The target is a eukaryotic tRNA(adenine(34)) deaminase, with this sequence: MDPFALMGEALLQAETALKLAEVPVGCVFVHPRLGMIGQGHNNTVASCNGTRHAELEAINQMAEQGYSVSTMAECILYVTVEPCIMCACALRHVGLKQVVFGCGNEKFGGCGSVLPVHSTVMPGLCQLEVVSGVRSEEAVALLRRFYAQENQEAPMPQKRTKRQLQLAEEAKSVLEVDR

The starting design is a 67-residue minibinder: RREDREFVLQAAVAGALFDDGALYERYREELRRRGVRDVERAYRRGEELRREFPGDPDFIRRILRFF

Backbone model:
């Protein structure tokens, strides 16, 4: 299938997260023979569990459906935002060899932005090949909408709470990660 | 803070998935640069969980239930 179309499926997952008031990150796992066998979106707010990022949700869904780790390892992951350090670790532990992502993740990115977890040499683990920038502007737009909606309650933007300023800085950080 | 809490959870899962002091030290250095605390305790909690449940998809499901 076309990589742009596959990122489109990940973006649909991210849009679902946005509608649920979650950080709009979405992903799909695509197997070369079985097709799209895994999908997920961020679910940290609803679950009250900060580890429930899109990638781990999709791995959990594939495991619940009876897919083996070796089958998961044959997939290519399409995710709208650069995997965080935690998820990059998990993907390598599963044995995944490729990830395609949209926009970078300046605050938490484990595939270059914060730490190069994807390429750190680790005995017994394959490195994770990354391709970035696939439909990145659409991924950024979803993140911008999420953080703007969460923080835009007052009609006087020059008077923001300390929390609103922190969240706006986080959104700016995400928007600038492609460097 | 939320950022601190996120990094602490990430360290715990990283400890659960990787038994590699070099990656831990680089991660710890980055979090120290940002002023984040309690990383070592979270990482060691992750190592304890890893020992109980060797890394596989079932372990990831158990992590998702614990955090």
């Amino acid at each position: 299938m076309d990589p742009f179309a596959l990122m489109g499926e990940a973006l649909l997952q991210a849009e679902t997260a946005l509608k649920l008031a979650e950080v709009p990150v979405g992903c799909v796992f695509v197997h070369p023979r079985l097709g799209m066998i895994g999908q997920g979106h961020n679910n940290t707010v609803a679950s009250c569990n900060g580890t429930r990022h899109a990638e781990l949700e999709a791995i959990n869904q594939m495991a619940e459906q009876g897919y083996s780790v070796s089958t998961m390892a044959e997939c290519i992951l399409y995710v709208t935002v650069e995997p965080c350090i935690m998820c990059a670790c998990a993907l390598r532990h599963v044995g995944l060899k490729q990830v395609v992502f949209g926009c970078g993740n300046e605050k938490f990115g484990g595939c270059g932005s914060v730490l190069p977890v994807h390429s750190t040499v680790m005995p017994g683990l394959c490195q994770l090949e990354v391709v970035s920038g696939v439909r990145s502007e659409e991924a950024v737009a979803l993140l911008r909408r999420f953080y703007a909606q969460e923080n835009q309650e007052a009609p006087m933007p020059q008077k923001r709470t300390k929390r609103q300023l922190q969240l706006a800085e986080e959104a700016k950080s995400v928007l600038e990660v492609d460097r | 803070r939320r950022e601190d809490r996120e990094f602490v959870l990430q360290a715990a899962v990283a400890g659960a998935l990787f038994d590699d002091g070099a990656l831990y030290e680089r991660y710890r250095e980055e979090l120290r640069r940002r002023g984040v605390r309690d990383v070592e305790r979270a990482y060691r909690r992750g190592e304890e969980l890893r020992r109980e449940f060797p890394g596989d998809p079932d372990f990831i499901r158990r992590i998702l239930r614990f955090f």

The site on the target combines a helical surface, including L56, I59, I85, M86, C89, A90 and H93, with loops around N49 to H53, K107 to F108 and V114 to L125. All structures here are computer models, and all effects on binding are predicted from them rather than measured. Mutations always refer to the binder, and each design is made from, and compared with, the best so far, called the working design.

## Design 1

Would one expect the L9V, V13Y, P57Y variant to bind less well than the starting design?

Result: Yes, weaker binding is predicted. In the binder's first helix, L9 rests on target G50 and T51, and V13 on target M86, while loop residue P57 only grazes target V69. The variant cannot be placed reliably. Shrinking one contact residue and enlarging another may spoil the fit.

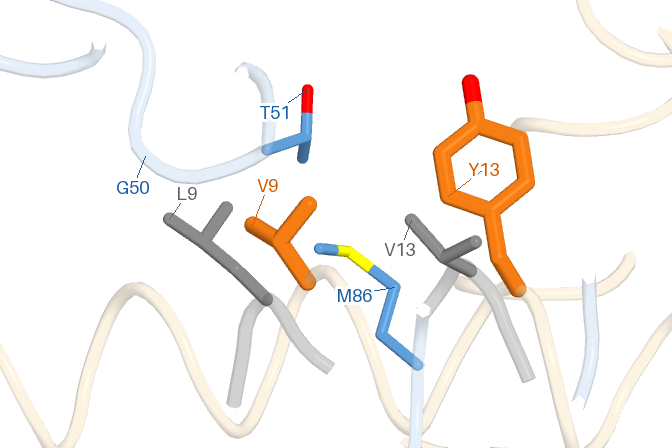
V13Y and L9V are overlaid on the earlier pose, with old side chains gray, new ones orange and target G50, T51 and M86 blue. In every panel, a dashed line is a polar contact in that particular model; some don't hold up in repeat predictions, and the text doesn't count them.

## Design 2

What do R1E, E6R, L17I and R34L do to affinity?

Result: They sharply reduce predicted affinity, leaving no trustworthy pose. Binder R1 has no regular partner, but E6 lies against target F108, L17 against target C89, A90 and H93, and R34 hydrogen-bonds to the backbone of target K107. A leucine side chain cannot make that bond, though the other mutations may share the blame.

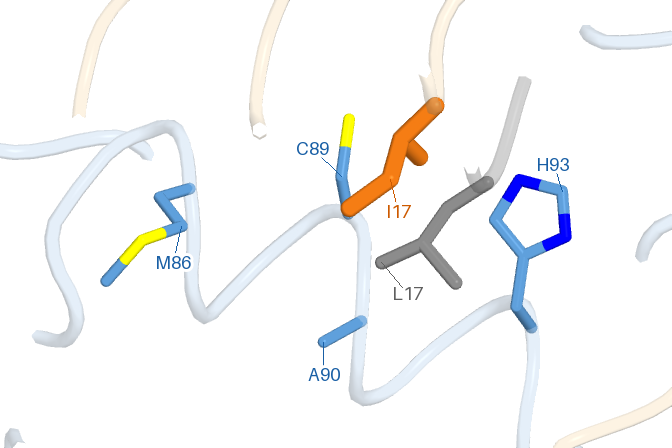
L17I is shown with target M86, C89, A90 and H93.

## Design 3

True or false: E3Q, I63F and F67W together would favor binding.

Result: False; they are predicted to disfavor it. Binder E3 forms a salt bridge with target K107, which neutral glutamine cannot keep. Binder I63 brushes target T51 and F67 rests on it, so larger rings might crowd that loop. Without a dependable model of the variant, both explanations are tentative.

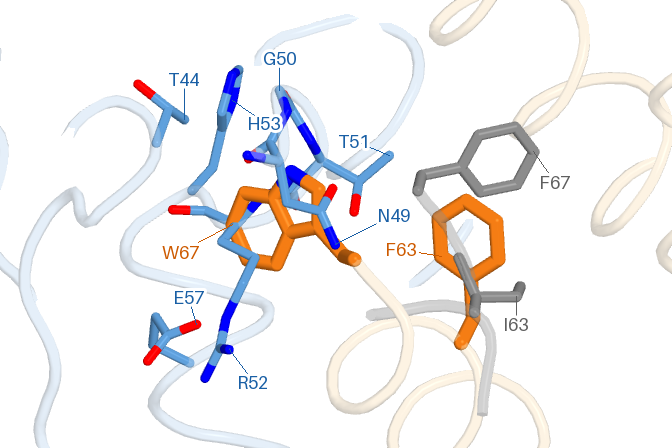
F67W and I63F are overlaid on the earlier pose near target N49, T51 and R52.

## Design 4

Should E6D, D20R and D56E be expected to weaken binding?

Result: Yes, the variant is predicted to bind less well. The mutations shorten the binder side chain touching target F108 and reverse the charge of the one touching target M122; binder D56 has no lasting contact. Either interface change could matter, but the variant's placement is too uncertain to tell.

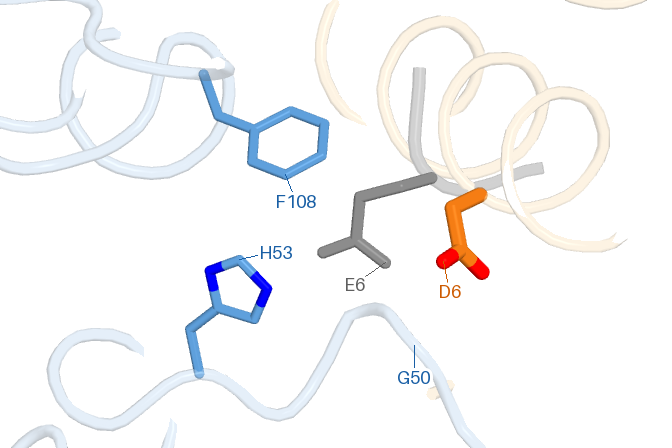
E6D is overlaid on the earlier pose near target G50, H53 and F108.

## Design 5

How does affinity respond to L17P, L23I and R34A?

Result: Predicted affinity falls steeply, and no clear binding mode emerges. Proline lacks a backbone NH and may distort the binder's first helix where it meets target C89, A90 and H93. Alanine cannot keep the arginine's bond to target K107, and L23I reshapes a side chain lying on target M122.

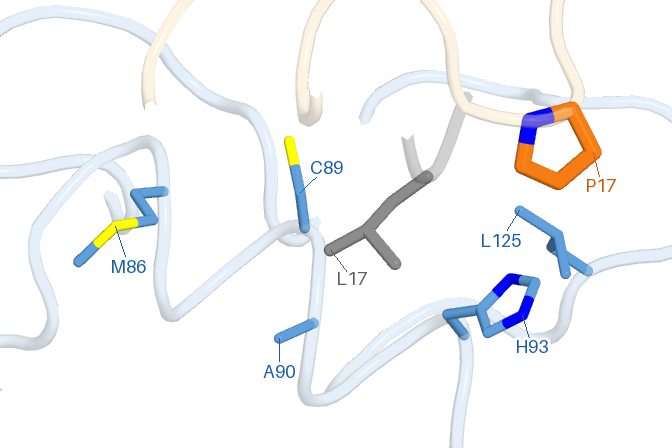
L17P is overlaid on the earlier pose beside target C89, A90 and H93.

## Design 6

True or false: R34N, I60K and L64Y would improve on the working design.

Result: False; much weaker binding is predicted, with no settled pose. In the binder's fourth helix, I60 touches target I59, and L64 nestles among target T51, R52, L56 and N60. A charge and a bulky polar ring may suit these spots poorly, and asparagine may be too short to reach target K107.

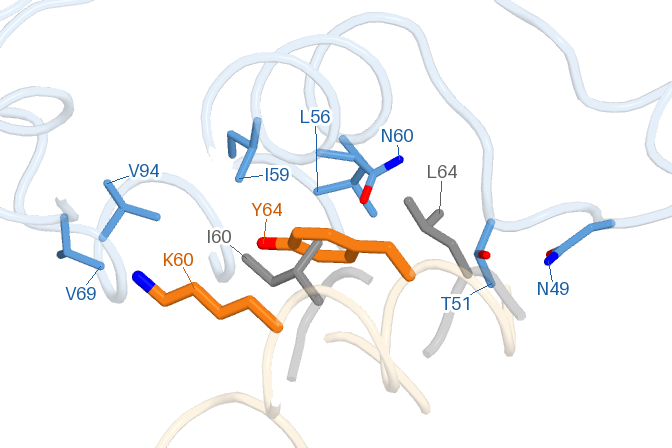
L64Y and I60K are overlaid on the earlier pose near target T51, L56, I59 and N60.

## Design 7

Is the Y27L variant expected to bind less well than the working design?

Result: No, better binding is predicted. In the binder's second helix, Y27 contacts target I85 and L115. Leucine keeps only the latter contact, while binder A14 gains one with target C89. A smaller, nonpolar side chain may let the binder settle more comfortably on this hydrophobic surface. This variant replaces the start as the working design.

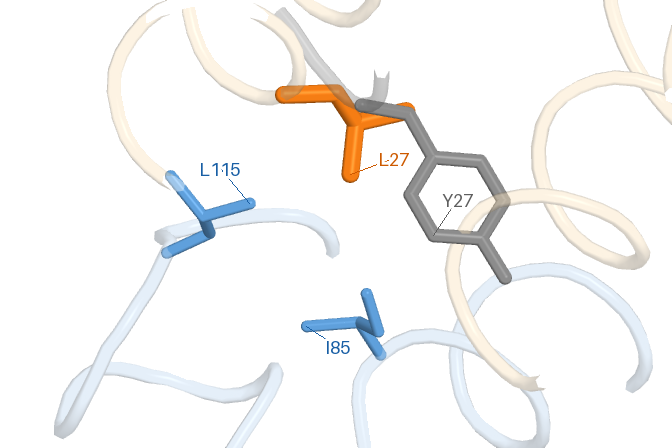
Y27L is shown with target I85 and L115.

## Design 8

What happens to affinity with R5A, E30D and R45A?

Result: It is predicted to drop. Binder E30 lies against target V114, whereas R5 only skims target K172 and R45 has no consistent partner. Aspartate has less reach than glutamate and favors helices less, which could explain the loss, but there is no reliable structure to check this against.

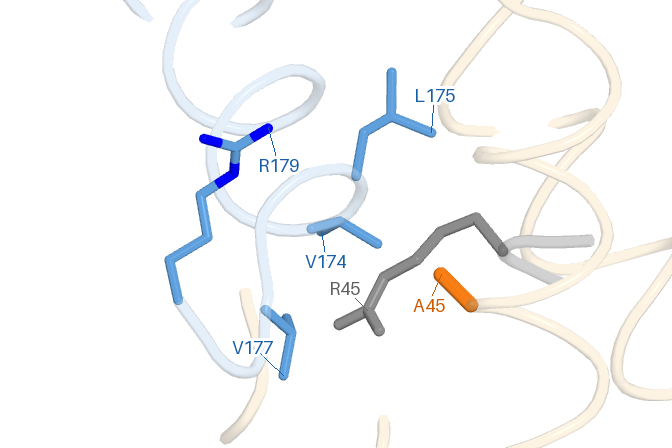
R45A is shown with target V174, L175, V177 and R179.

## Design 9

True or false: binding would benefit from R5W, R41M, G55Y and F67I.

Result: False; modelled binding is weaker, and the binder shifts. Its residue 67 leaves target N49 and T51 for target A90, H93 and V94. Binder W5 reaches target L167, A168 and A171, while M41 and Y55 make little or no contact. The new packing may not repay the losses, which include binder A14 on target C89 and binder F18 on target L125.

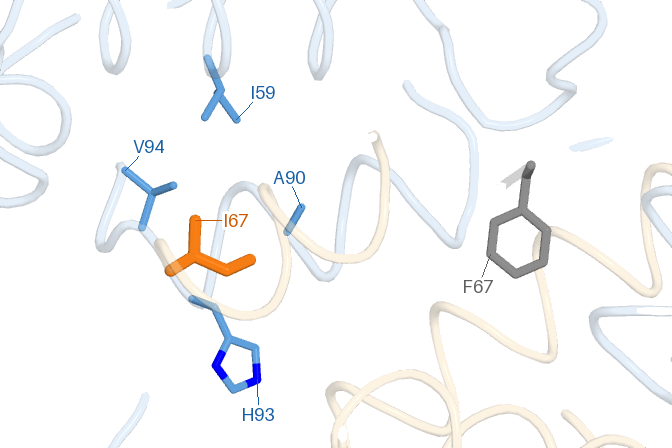
F67I is shown near target A90, H93 and V94, with the old binder overlaid on the new pose.

## Design 10

Would the V8E, F18L, R26Q variant be expected to bind less well than the working design?

Result: No, far better binding is expected. In the loop after the binder's first helix, L18 keeps phenylalanine's contacts with target C89, M122 and L125 and adds H93. Binder Q26 sits against target L115, P116 and T120, which arginine only brushes, and hydrogen-bonds to that threonine. Binder L23 also gains target C89, although binder L27 loses target L115.

Position 8 stays out of contact, so the flexible leucine and compact amide are the likelier contributors, though neither is tested alone. All three mutations are carried forward.

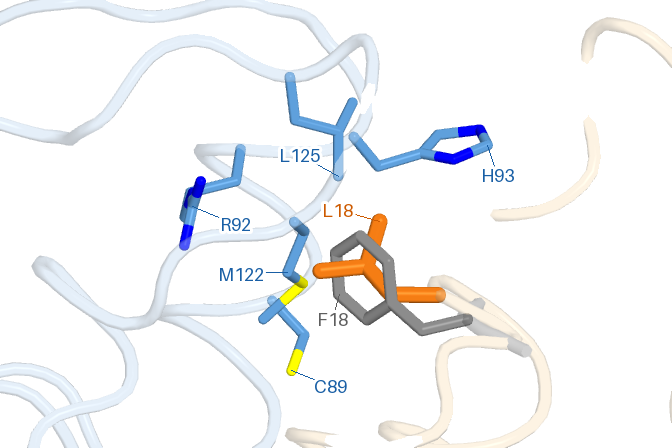
F18L is shown with target C89, H93, M122 and L125.

## Design 11

What do A11V, D20N and L31A do to affinity?

Result: They raise predicted affinity, and all join the working design. Binder N20 stays on target M122 and adds a hydrogen bond to the backbone of target V121, plausibly because its amide can donate where aspartate cannot. Binder V11 and A31 make no steady contact but may act indirectly: binder Q10 now bonds to the backbone of target I85 and M86, and binder R34 leans on target F108.

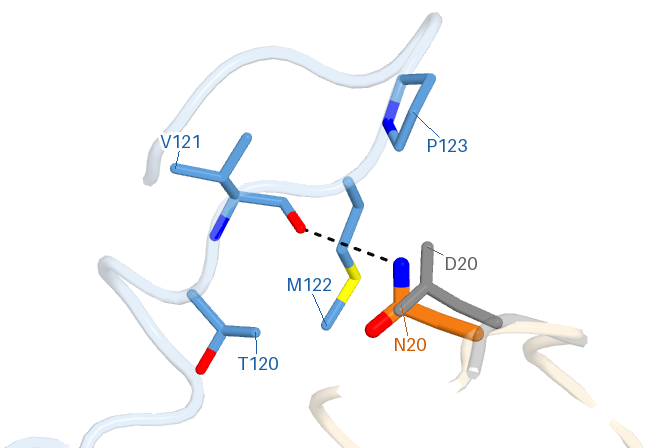
D20N is shown with target T120, V121, M122 and P123.

## Design 12

True or false: V39F, E48R and R50Y would favor binding.

Result: False; the prediction is less favorable. All three lie in the binder's third helix, clear of the target, and afterward only Y50 grazes target H93. Elsewhere, binder L23 loses target C89 while binder L27 regains target L115. These mixed changes do not clearly explain the result.

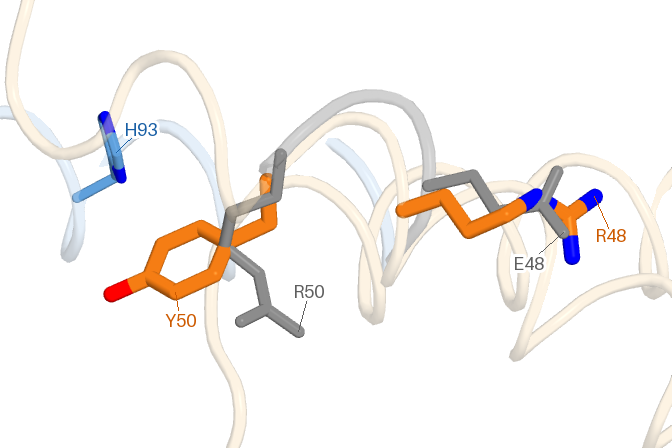
R50Y and E48R are shown with target H93.

## Design 13

Is poorer binding expected with Q10H, Q26A and L64F?

Result: No, comparable binding is predicted, and the working design stays. Binder H10 still contacts target C84, M86 and F108 but lacks glutamine's bonds to the target backbone, and binder A26 gives up the bond to target T120. Binder F64 retains leucine's contacts and adds target E57. Extra packing may offset the lost hydrogen bonds.

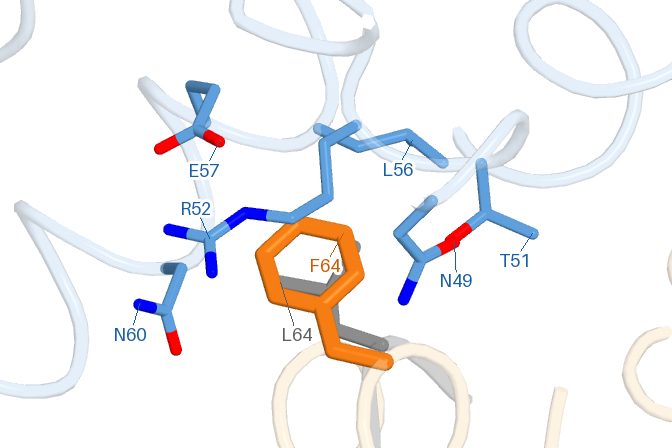
L64F is shown with target T51, R52, L56, E57 and N60.

## Design 14

How do R2A, E30D and R34L affect affinity?

Result: Computed affinity drops greatly, and the variant has no convincing pose. R2A removes a possible repulsion from target R160, but also a side chain touching target K172. E30D shortens the residue on target V114, and R34L removes the arginine that engages target K107 and F108. Every design so far that replaces binder R34 fares much worse, which implicates it without isolating it.

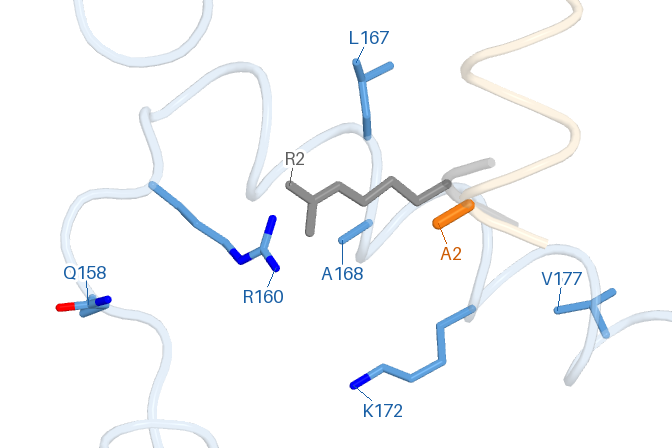
R2A is shown with target Q158, R160 and K172.

## Design 15

True or false: E3M, V13L and L17K would strengthen binding.

Result: False; they are predicted to weaken it severely, and the new contacts cannot be assigned. Lysine brings a charge to where binder L17 covers target C89, A90 and H93, and burying it would probably be costly. E3M also forfeits the salt bridge to target K107, while V13L adds bulk beside target M86.

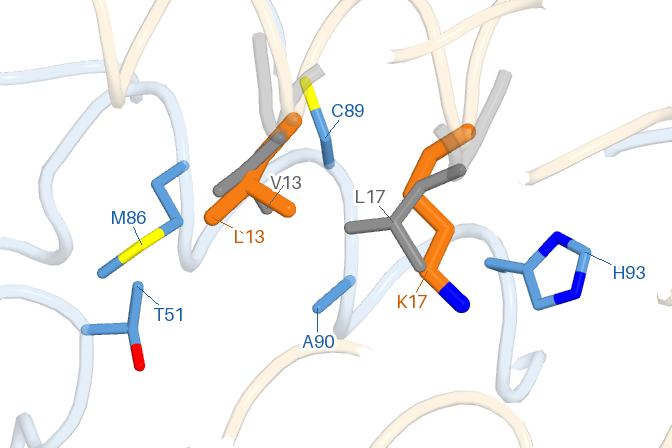
L17K and V13L are shown with target M86, C89, A90 and H93.

## Design 16

Would one expect N20V to bind less well than the working design?

Result: Yes, weaker binding is expected. Valine loses asparagine's bond to the backbone of target V121 and makes only glancing contact with target C89 and M122. Nearby, binder L17 loses its packing on target H93, and binder L18 on target M122. This single mutation suggests that the amide helps hold the binder's loop in position.

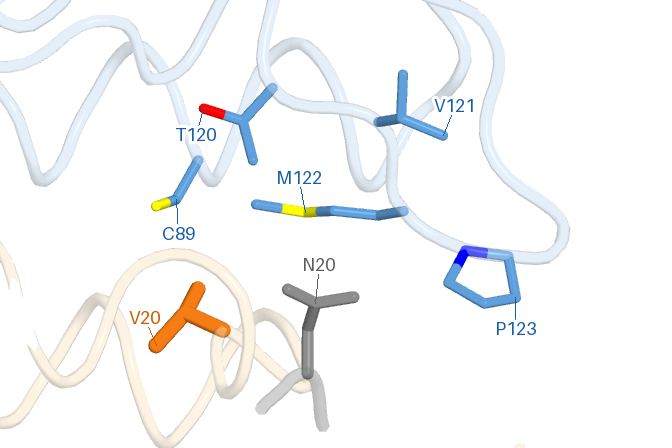
N20V is shown with target C89, V121 and M122.

## Design 17

What is the effect of V36I, E52R, F59A and I63V on affinity?

Result: Predicted affinity rises, and all four mutations are kept. Binder positions 36 and 52 remain out of contact. In the binder's fourth helix, A59 still touches target H93, V63 sits more firmly on target T51, and I60 gains target A90, although binder F67 leaves target T51. Smaller side chains may let this helix seat better, but their separate effects are unknown.

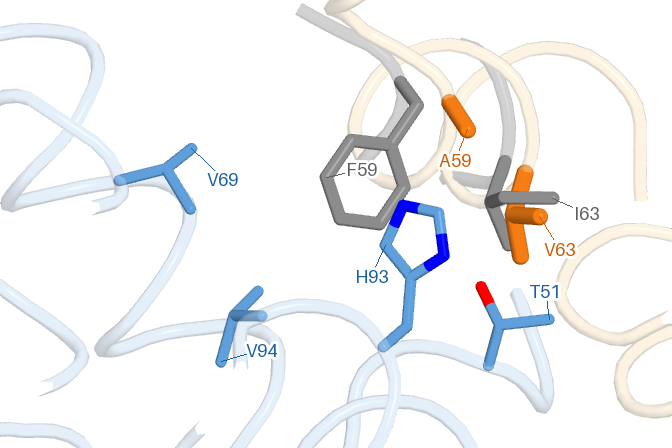
F59A and I63V are shown with target T51, V69, H93 and V94.

## Design 18

True or false: L9Y, Q10H, L18Q and V63I would favor binding.

Result: False; they are predicted to disfavor it strongly. Binder Y9 loses target G50, binder H10 loses the bonds to target I85 and M86, and binder I63 no longer holds target T51. Binder Q18 gains a bond to the backbone of target C89 but loses target H93. One new hydrogen bond apparently cannot compensate. Q10H also occurs in the neutral design 13, so it may not be the main cause.

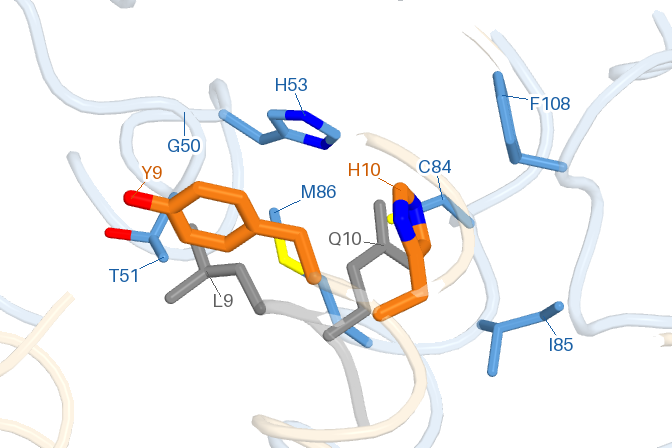
Q10H and L9Y are shown with target G50, T51, C84, M86 and F108.

## What the target wants

The best overall is design 17, predicted to bind far better than the start. It carries V8E, A11V, F18L, D20N, R26Q, Y27L, L31A, V36I, E52R, F59A and I63V.

Its sequence is: RREDREFELQVAVAGALLDNGALYEQLREEARRRGIRDVERAYRRGEELRRRFPGDPDAIRRVLRFF

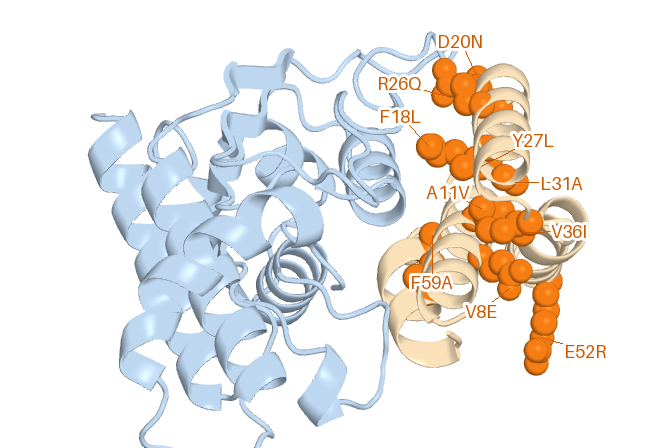
The final complex shows the target in pale blue and the binder in pale orange, with side chains that differ from the start as orange spheres.

The predictions favor modest aliphatic side chains across the target's hydrophobic surface: binder V13 on target M86, and binder L17, L18 and L23 over the patch formed by target C89, A90, H93 and M122. Leucine is preferred to tyrosine at binder position 27. Binder L9, V63 and L64 gather around target T51, with binder A59 and I60 reaching target H93.

They also favor well-placed polar groups: binder N20 bonding to the backbone of target V121, binder R34 to that of target K107, and binder E3 pairing with the same lysine's charge. Binder Q10 and Q26 add hydrogen bonds, though other packing may substitute for these.

The predictions argue against valine at binder position 20 and, less directly because the mutations come in groups, against replacing binder L17 or R34, shortening binder E30, or putting charges into the hydrophobic contacts.